The target is a DUF779 domain-containing protein from Vulcanisaeta, and the sequence used may represent one domain of it. Its binding site combines strand and helix residues with several loops.

Target sequence: MLNVSVEFGDDVKELIKNMKEKYGDIIIILGHGCCSPTEPQIYRASDFIVGSDYVEVGRVDDVPFYIERNLAESYNGWVLTLRVEPLNGAVDDSFSLDVLEGVRLRLGFKAMKVSLSKNLSMKLPQ

Starting binder, a 70-residue minibinder: SRAADEFALELQRVEAQMHHANGRQLAQLAERARRILEKYGSPEFIRENPKLYLKGLLFYRRVLREVAAN

Here is the predicted structure of the unmutated complex.
């Protein structure tokens, strides 16, 4: 059983609300599709086939957050956090919808206090 | 502009599909990205959309790196 939870910052909730109005159905994706999987991506739902390779780990305003299955398993036992950061005019090589709006979702992690008291080193997720 | 929006949309679709692509499919996506850059690569479009077109070129470079890694 996968045990991952997601905290969506208020800035993310506002971004998602505005993007739904502009783009319609959207999804949030984190996977190994290219390069490093350090940043979530936002696509139109019609442009991305979720399939069985992805698992939903959270949602905001009916917008699901999917993580590639093997990657999601590495986050088991963590709280994932999402925040919005401005791009400040920097050129980003992604066409993710947040980047097109001049911002970027940032992924963060919170360790569970009770889980860490069992004297095991917790590997920081990738 | 409409052309800028269409350019960004076409490349976004390529990026979205890369998440499921194997090595052969990545090569096909690279070719599609190249054709999109040619389609919108007029002097007029580039002059009007210099940062957007640069983003497209940087994206294409990233796609080529993914092809080489697979």
């Amino acid at each position: 059983m996968l045990n991952v939870s997601v905290e969506f910052g208020d800035d993310v909730k506002e971004l998602i609300k505005n993007m739904k109005e502009k783009y319609g159905d959207i999804i949030i994706i984190l996977g190994h599709g290219c390069c490093s999987p350090t940043e979530p991506q936002i696509y139109r739902a019609s442009d991305f086939i979720v399939g069985s390779d992805y698992v939903e780990v959270g949602r905001v305003d009916d917008v699901p957050f999917y993580i590639e299955r093997n990657l999601a398993e590495s986050y088991n036992g963590w709280v994932l956090t999402l925040r919005v950061e401005p791009l400040n005019g920097a050129v980003d090589d992604s066409f993710s919808l947040d980047v097109l709006e001049g911002v970027r979702l940032r992924l963060g992690f919170k360790a569970m206090k009770v889980s860490l008291s069992k004297n095991l080193s917790m590997k920081l997720p990738q | 502009s409409r052309a800028a929006d269409e350019f960004a949309l076409e490349l976004q679709r390529v990026e979205a599909q890369m998440h499921h692509a194997n090595g052969r499919q990545l090569a096909q996506l690279a070719e599609r990205a190249r054709r999109i850059l040619e389609k919108y690569g007029s002097p007029e479009f580039i002059r009007e959309n210099p940062k957007l077109y640069l983003k497209g070129l940087l994206f294409y470079r990233r796609v080529l790196r993914e092809v080489a890694a697979n």

On the target, the site includes the aromatic residues Y43, F48 and Y54, the acidic D47, a loop bearing C34 and C35, and a loop running through V91, D92, D93, S94, F95 and S96. The starting binder meets this surface with helix 1 (contacts from A8 to H20) and helix 4 (L54 to E66). All structures and binding outcomes described here are computed, and none has been measured. Each candidate is made from and compared with the best design so far, called the parent.

Candidate H19F, assessed against the target, shows a predicted gain in affinity. The binder's histidine hydrogen-bonds to target Y43 and rests against Y43 and F48. Phenylalanine gives up the hydrogen bond but keeps both aromatic neighbours and reaches target I29, G31 and C34, while binder L58 gains contact with target D93. A nonpolar ring probably suits this largely hydrophobic patch better. The H19F design becomes the parent.

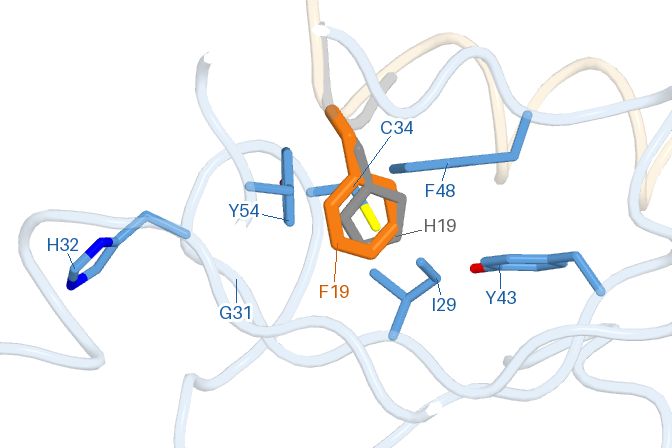
H19F beside target I29, G31, C34, Y43 and F48, with the old side chain gray, the new one orange and target residues blue. Dashes in these pictures mark polar contacts in a single prediction; the discussion ignores those that don't recur across predictions.

Modelling places R13D below the parent. The helix 1 arginine lies against target D47, so aspartate brings one negative charge close to another, a likely source of repulsion. Binder A8 and A16 also lose contact with target L100 and D47, respectively, although binder F19 gains target Q41.

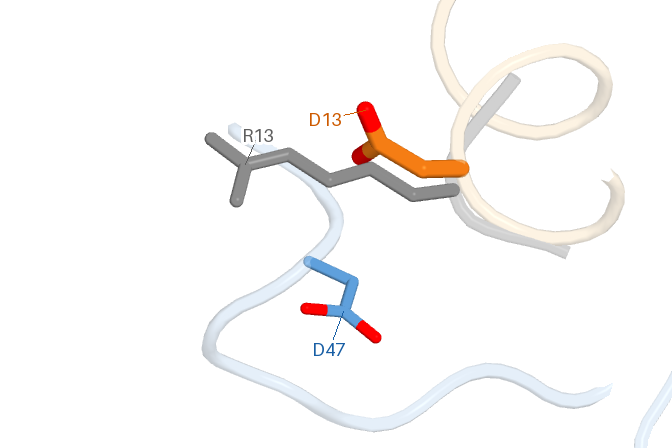
R13D beside target D47.

The next candidate, L11K+F59L, is predicted to hurt binding severely. In the parent, binder L11 and F59 meet target F95 from helices 1 and 4. The candidate cannot be placed reliably, so its contacts are unknown. Adding a charge and removing a ring may spoil the hydrophobic surroundings of F95, but the two effects cannot be separated.

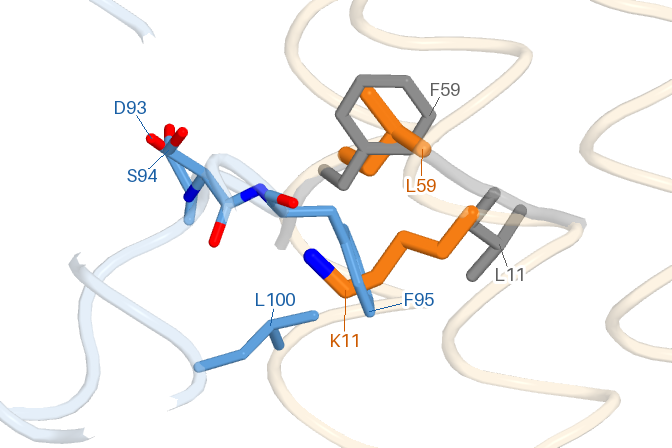
L11K+F59L laid onto the parent's pose, with target D93, S94, F95 and L100.

Computationally, the binder carrying E15I+A16E compares very unfavorably with the parent. Binder E15 hydrogen-bonds to target Y43 and S94 and to the backbone of F95 and S96, while binder A16 sits against target Y43 and D47. No dependable pose emerges for the candidate. The isoleucine side chain cannot make those bonds, and the new glutamate may repel D47, so either replacement could be responsible.

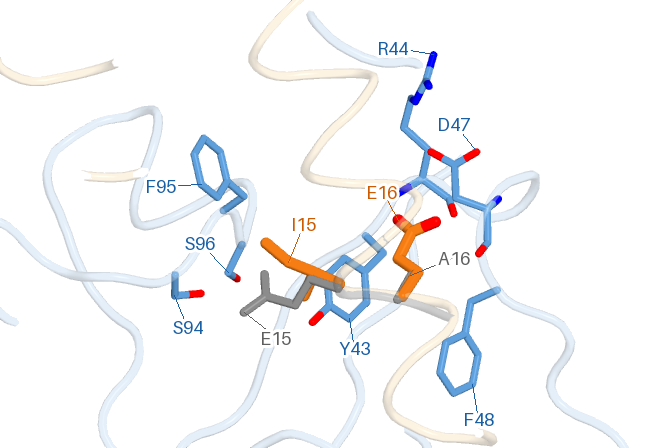
E15I+A16E laid onto the parent's pose, with target Y43, D47, S94, F95 and S96.

With F19I, the binder is expected to hold the target less tightly. Isoleucine touches target Y43, F48 and Y54 but no longer reaches I29, G31 or C34. Binder E15 also loses its hydrogen bond to Y43, and binder L58 its contact with target D93. Hydrophobicity alone seems insufficient at position 19, where the length and flat face of phenylalanine probably matter.

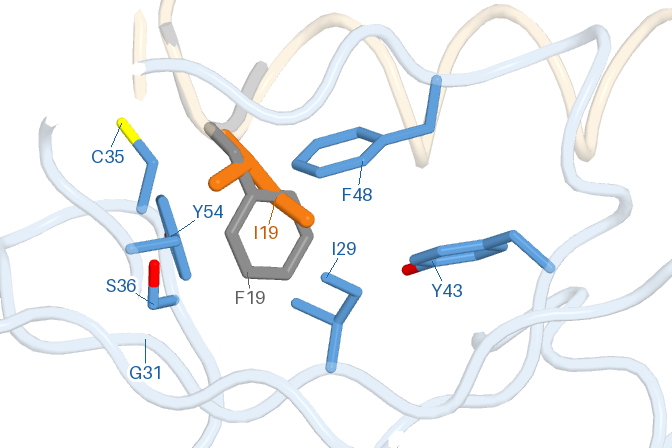
F19I among target I29, G31, Y43, F48 and Y54.

For F59M, predicted affinity worsens sharply. Methionine still contacts target F95, and binder E15 now does so more closely. Along helix 4, however, binder L54 and L58 lose target V91, and binder K55 loses its packing against target D92. The rigid phenyl ring may seat the helix against this loop in a way that a flexible chain cannot.

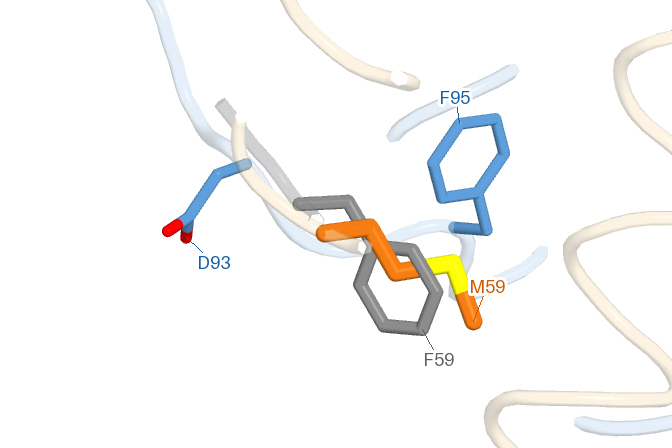
F59M beside target D93 and F95.

Candidate E15K shows a large computed loss in affinity. Its position on the target is uncertain, so no lysine contacts can be assigned. The parent's glutamate can accept hydrogen bonds from the hydroxyls of target Y43 and S94 and the backbone amides of F95 and S96. Lysine is a donor, and presumably cannot sustain this network.

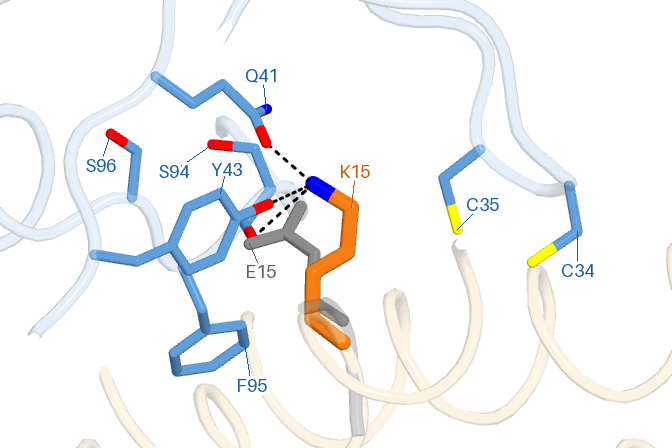
E15K with target Q41, Y43, S94, F95 and S96.

The prediction for R13M falls below the parent. Arginine rests on target D47, whereas methionine only grazes target R44 and D47, and binder L58 loses target D93. Since neutral and acidic replacements both fare worse, a positive charge near D47 appears useful in itself.

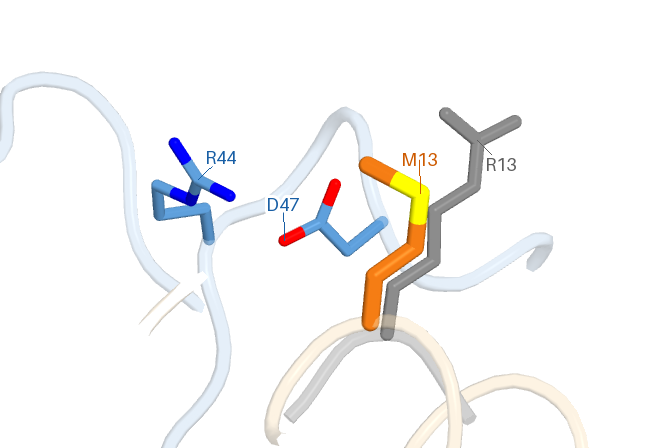
R13M beside target R44 and D47.

Next is L58K, which is predicted to weaken binding. The helix 4 leucine lies across target V91 and D93. Lysine makes only glancing contact with D93 and forms no salt bridge, while binder L54 and K55 lose their packing against target V91 and D92. Nonpolar contact with V91 seems more valuable here than a charge complementary to the acidic loop.

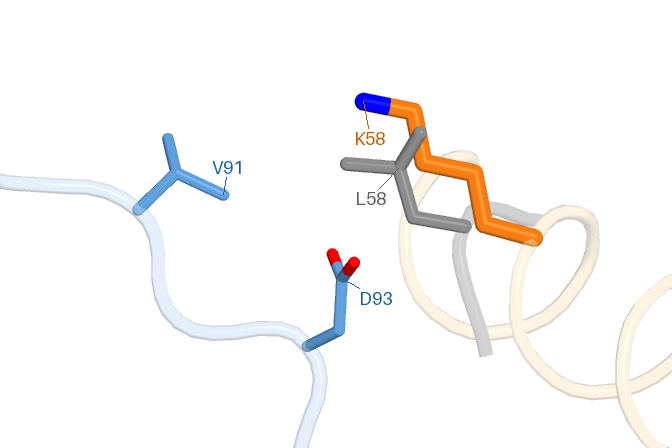
L58K beside target V91 and D93.

In the computed comparison, H20D+R62F binds much less favorably than the parent. At binder position 20, contact with target Y54 gives way to a negative charge near target D53. Binder R62 forms a salt bridge with target D93 and hydrogen bonds to the backbone of C34 and D93, all of which phenylalanine trades for contact with target C35. Helix 4 also loses packing against target V91 and D92. Both replacements are plausible causes.

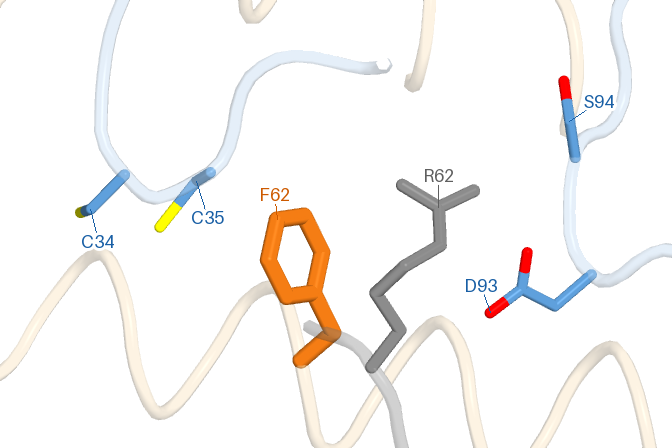
R62F beside target C34, C35, D93 and S94.

With F7M+Q12W, the modelled binder appears to hold the target far less tightly. In the parent, binder F7 only brushes target F95, whereas binder Q12 fits against target Y43, F95 and L97 and hydrogen-bonds to the F95 backbone. Tryptophan may be too bulky for that space, but the candidate has no trustworthy bound structure and neither replacement is tested alone.

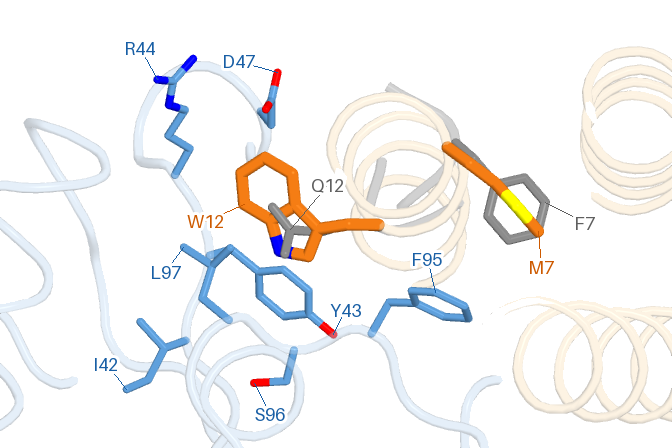
F7M+Q12W with target Y43, F95 and L97.

For R62Y, computed affinity drops steeply. Tyrosine touches target C34 and retains a hydrogen bond to its backbone, but all of the arginine's interactions with target D93 disappear, along with helix 4 packing against target V91 and D92. This suggests that the link to D93 is the more important part of the arginine's role.

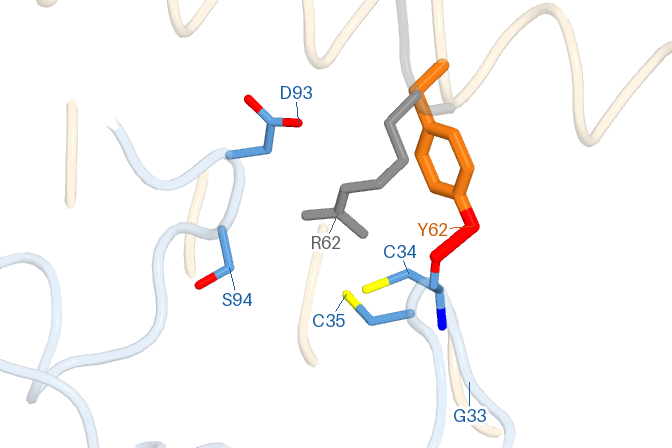
R62Y beside target C34, C35 and D93.

Candidate R62N gives a predicted loss in affinity. Asparagine hydrogen-bonds to target D93 but lacks the arginine's salt bridge and backbone bonds, and the same helix 4 packing is lost. The penalty is smaller than with tyrosine, perhaps because a polar link to D93 survives.

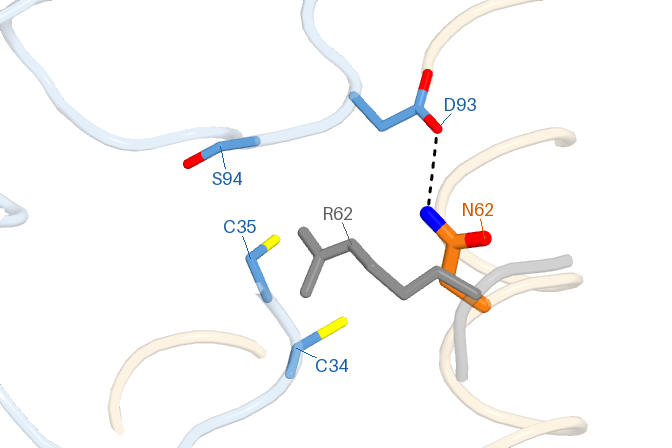
R62N beside target C34, D93 and S94.

Modelling ranks M18L+F59L below the parent. At binder position 18, leucine keeps target C34 and adds C35, and at position 59 it still meets target F95. Elsewhere, binder F19, L54 and K55 lose packing against target G31, V91 and D92, respectively. Removal of the F59 ring would fit the F59M result, although the contribution of M18L remains unresolved.

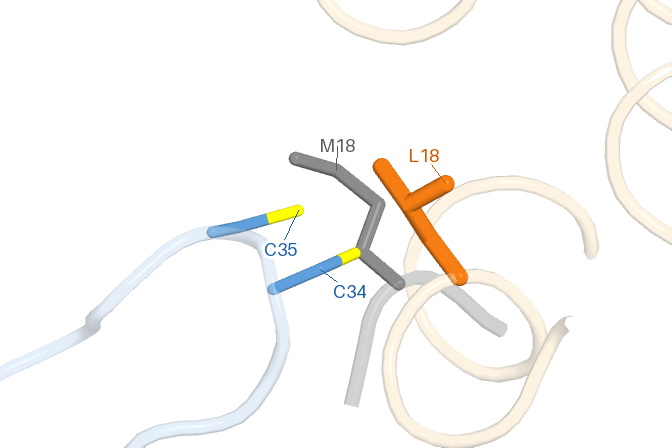
M18L beside target C34 and C35.

The following replacement, E15R, is expected to impair binding greatly. As with lysine, no reliable pose is obtained. Arginine is long, positive and a hydrogen-bond donor, so it probably cannot stand in for glutamate among target Y43, S94 and the adjoining loop backbone.

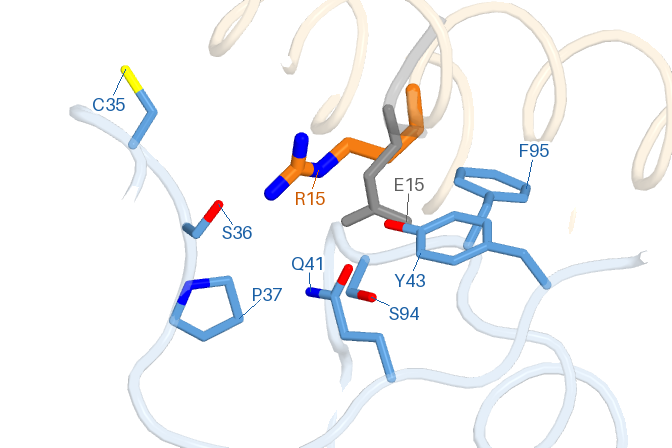
E15R with target Q41, Y43, S94 and F95.

Computationally, F59Y binds far less favorably than the parent. Tyrosine preserves contact with target F95, yet binder L54 loses target V91, and binder L58 loses both V91 and D93. New contacts from binder L9 to target Y23 and from binder E15 to F95 do not compensate. Aromatic character seems insufficient, and the added hydroxyl may be hard to accommodate without shifting helix 4.

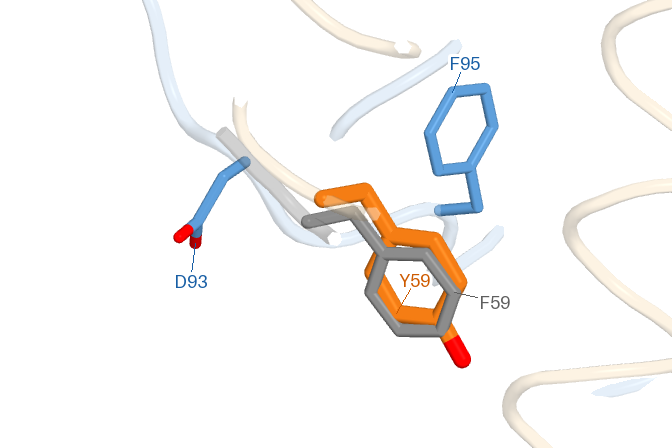
F59Y beside target D93 and F95.

With L11M, the binder is predicted to hold the target more tightly. Both side chains contact target F95 from helix 1. Binder F7 now joins in against F95 and binder K51 reaches target V91, while binder Q12, A16 and K55 lose packing against target F95, D47 and D92, respectively. Flexible methionine may fit around the ring better, but these mixed changes do not clearly explain the gain. L11M is carried forward with H19F.

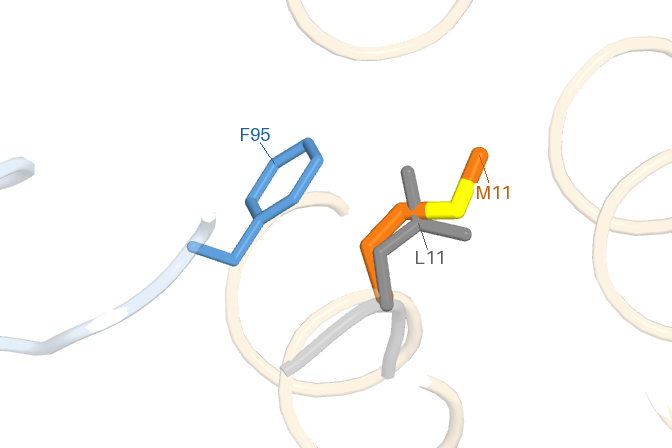
L11M beside target F95.

For Q12R+K55L, predicted affinity improves. At binder position 12, arginine keeps target Y43 and L97 and exchanges a hydrogen bond to the F95 backbone for packing against that residue. At position 55, leucine gives up the lysine's bonds to the target backbone at D92 and S94 and its contact with L100, but retains D93 and F95 and adds packing against V91, D92 and V99. Binder H20 gains target F48, and binder K51 loses V91. Broader packing may outweigh the lost hydrogen bonds, though neither replacement can be credited alone. Both enter the parent.

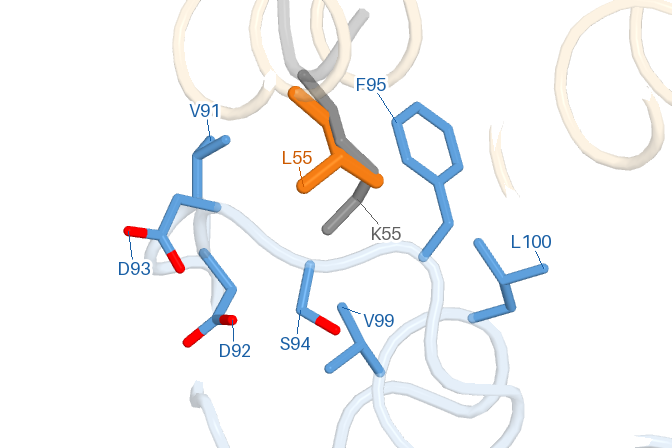
K55L among target V91, D92, D93, F95 and V99.

Candidate A8Y shows a modelled loss in affinity. The helix 1 alanine touches only target F95, whereas tyrosine also reaches L100 and hydrogen-bonds to the backbone of F95 and S96. Nearby, binder R12 gains a salt bridge with target D47 but approaches the positive target R44. Crowding or repulsion may offset the added interactions, although the contacts do not settle the cause. The parent is retained.

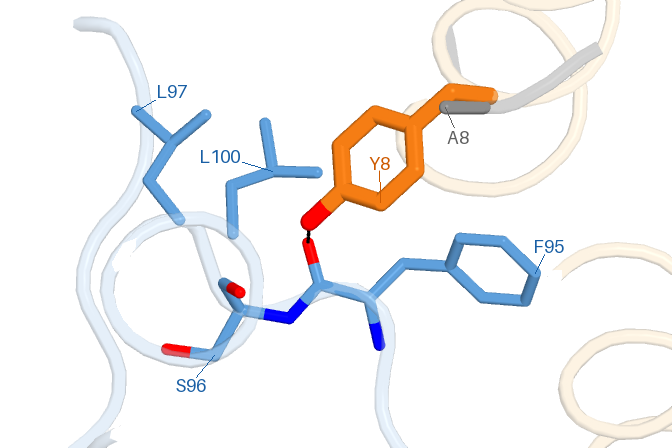
A8Y beside target F95, S96, L97 and L100.

The best design overall is L11M+Q12R+H19F+K55L. It is predicted to bind far better than the starting binder, and its interface is modelled with confidence.

Final binder: SRAADEFALEMRRVEAQMFHANGRQLAQLAERARRILEKYGSPEFIRENPKLYLLGLLFYRRVLREVAAN

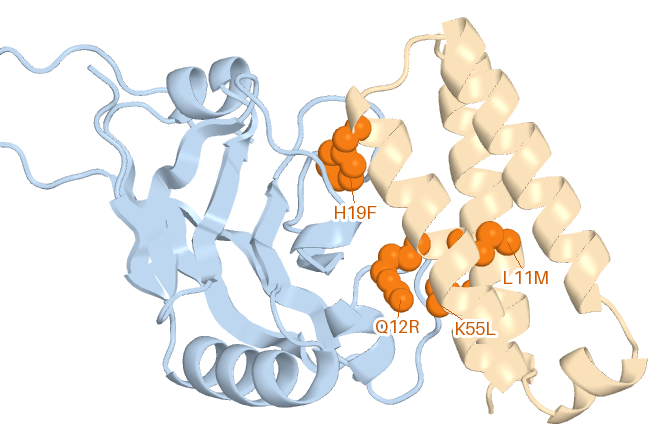
The final complex, with the target pale blue, the binder pale orange and side chains that differ from the start as orange spheres.

The predictions favor a binder that surrounds target F95 with nonpolar side chains, here F7, A8, M11, L55 and F59. Phenylalanine is preferred to methionine or tyrosine at binder position 59, methionine to leucine at 11, and alanine to tyrosine at 8. Binder R12 and L55 are favored as a pair, and the helix 4 leucines at 54, 55 and 58 cover target V91. At binder position 19, a phenyl ring best suits the patch around target I29, Y43 and F48.

The favored polar anchors on the binder are E15, bonded to target Y43, S94 and the loop backbone, R62, paired with target D93, and R13, paired with target D47. The predictions argue against a positive charge at binder position 15, lysine at 58, an aromatic ring at 62, an acid facing D47, and changes that draw helix 4 away from V91.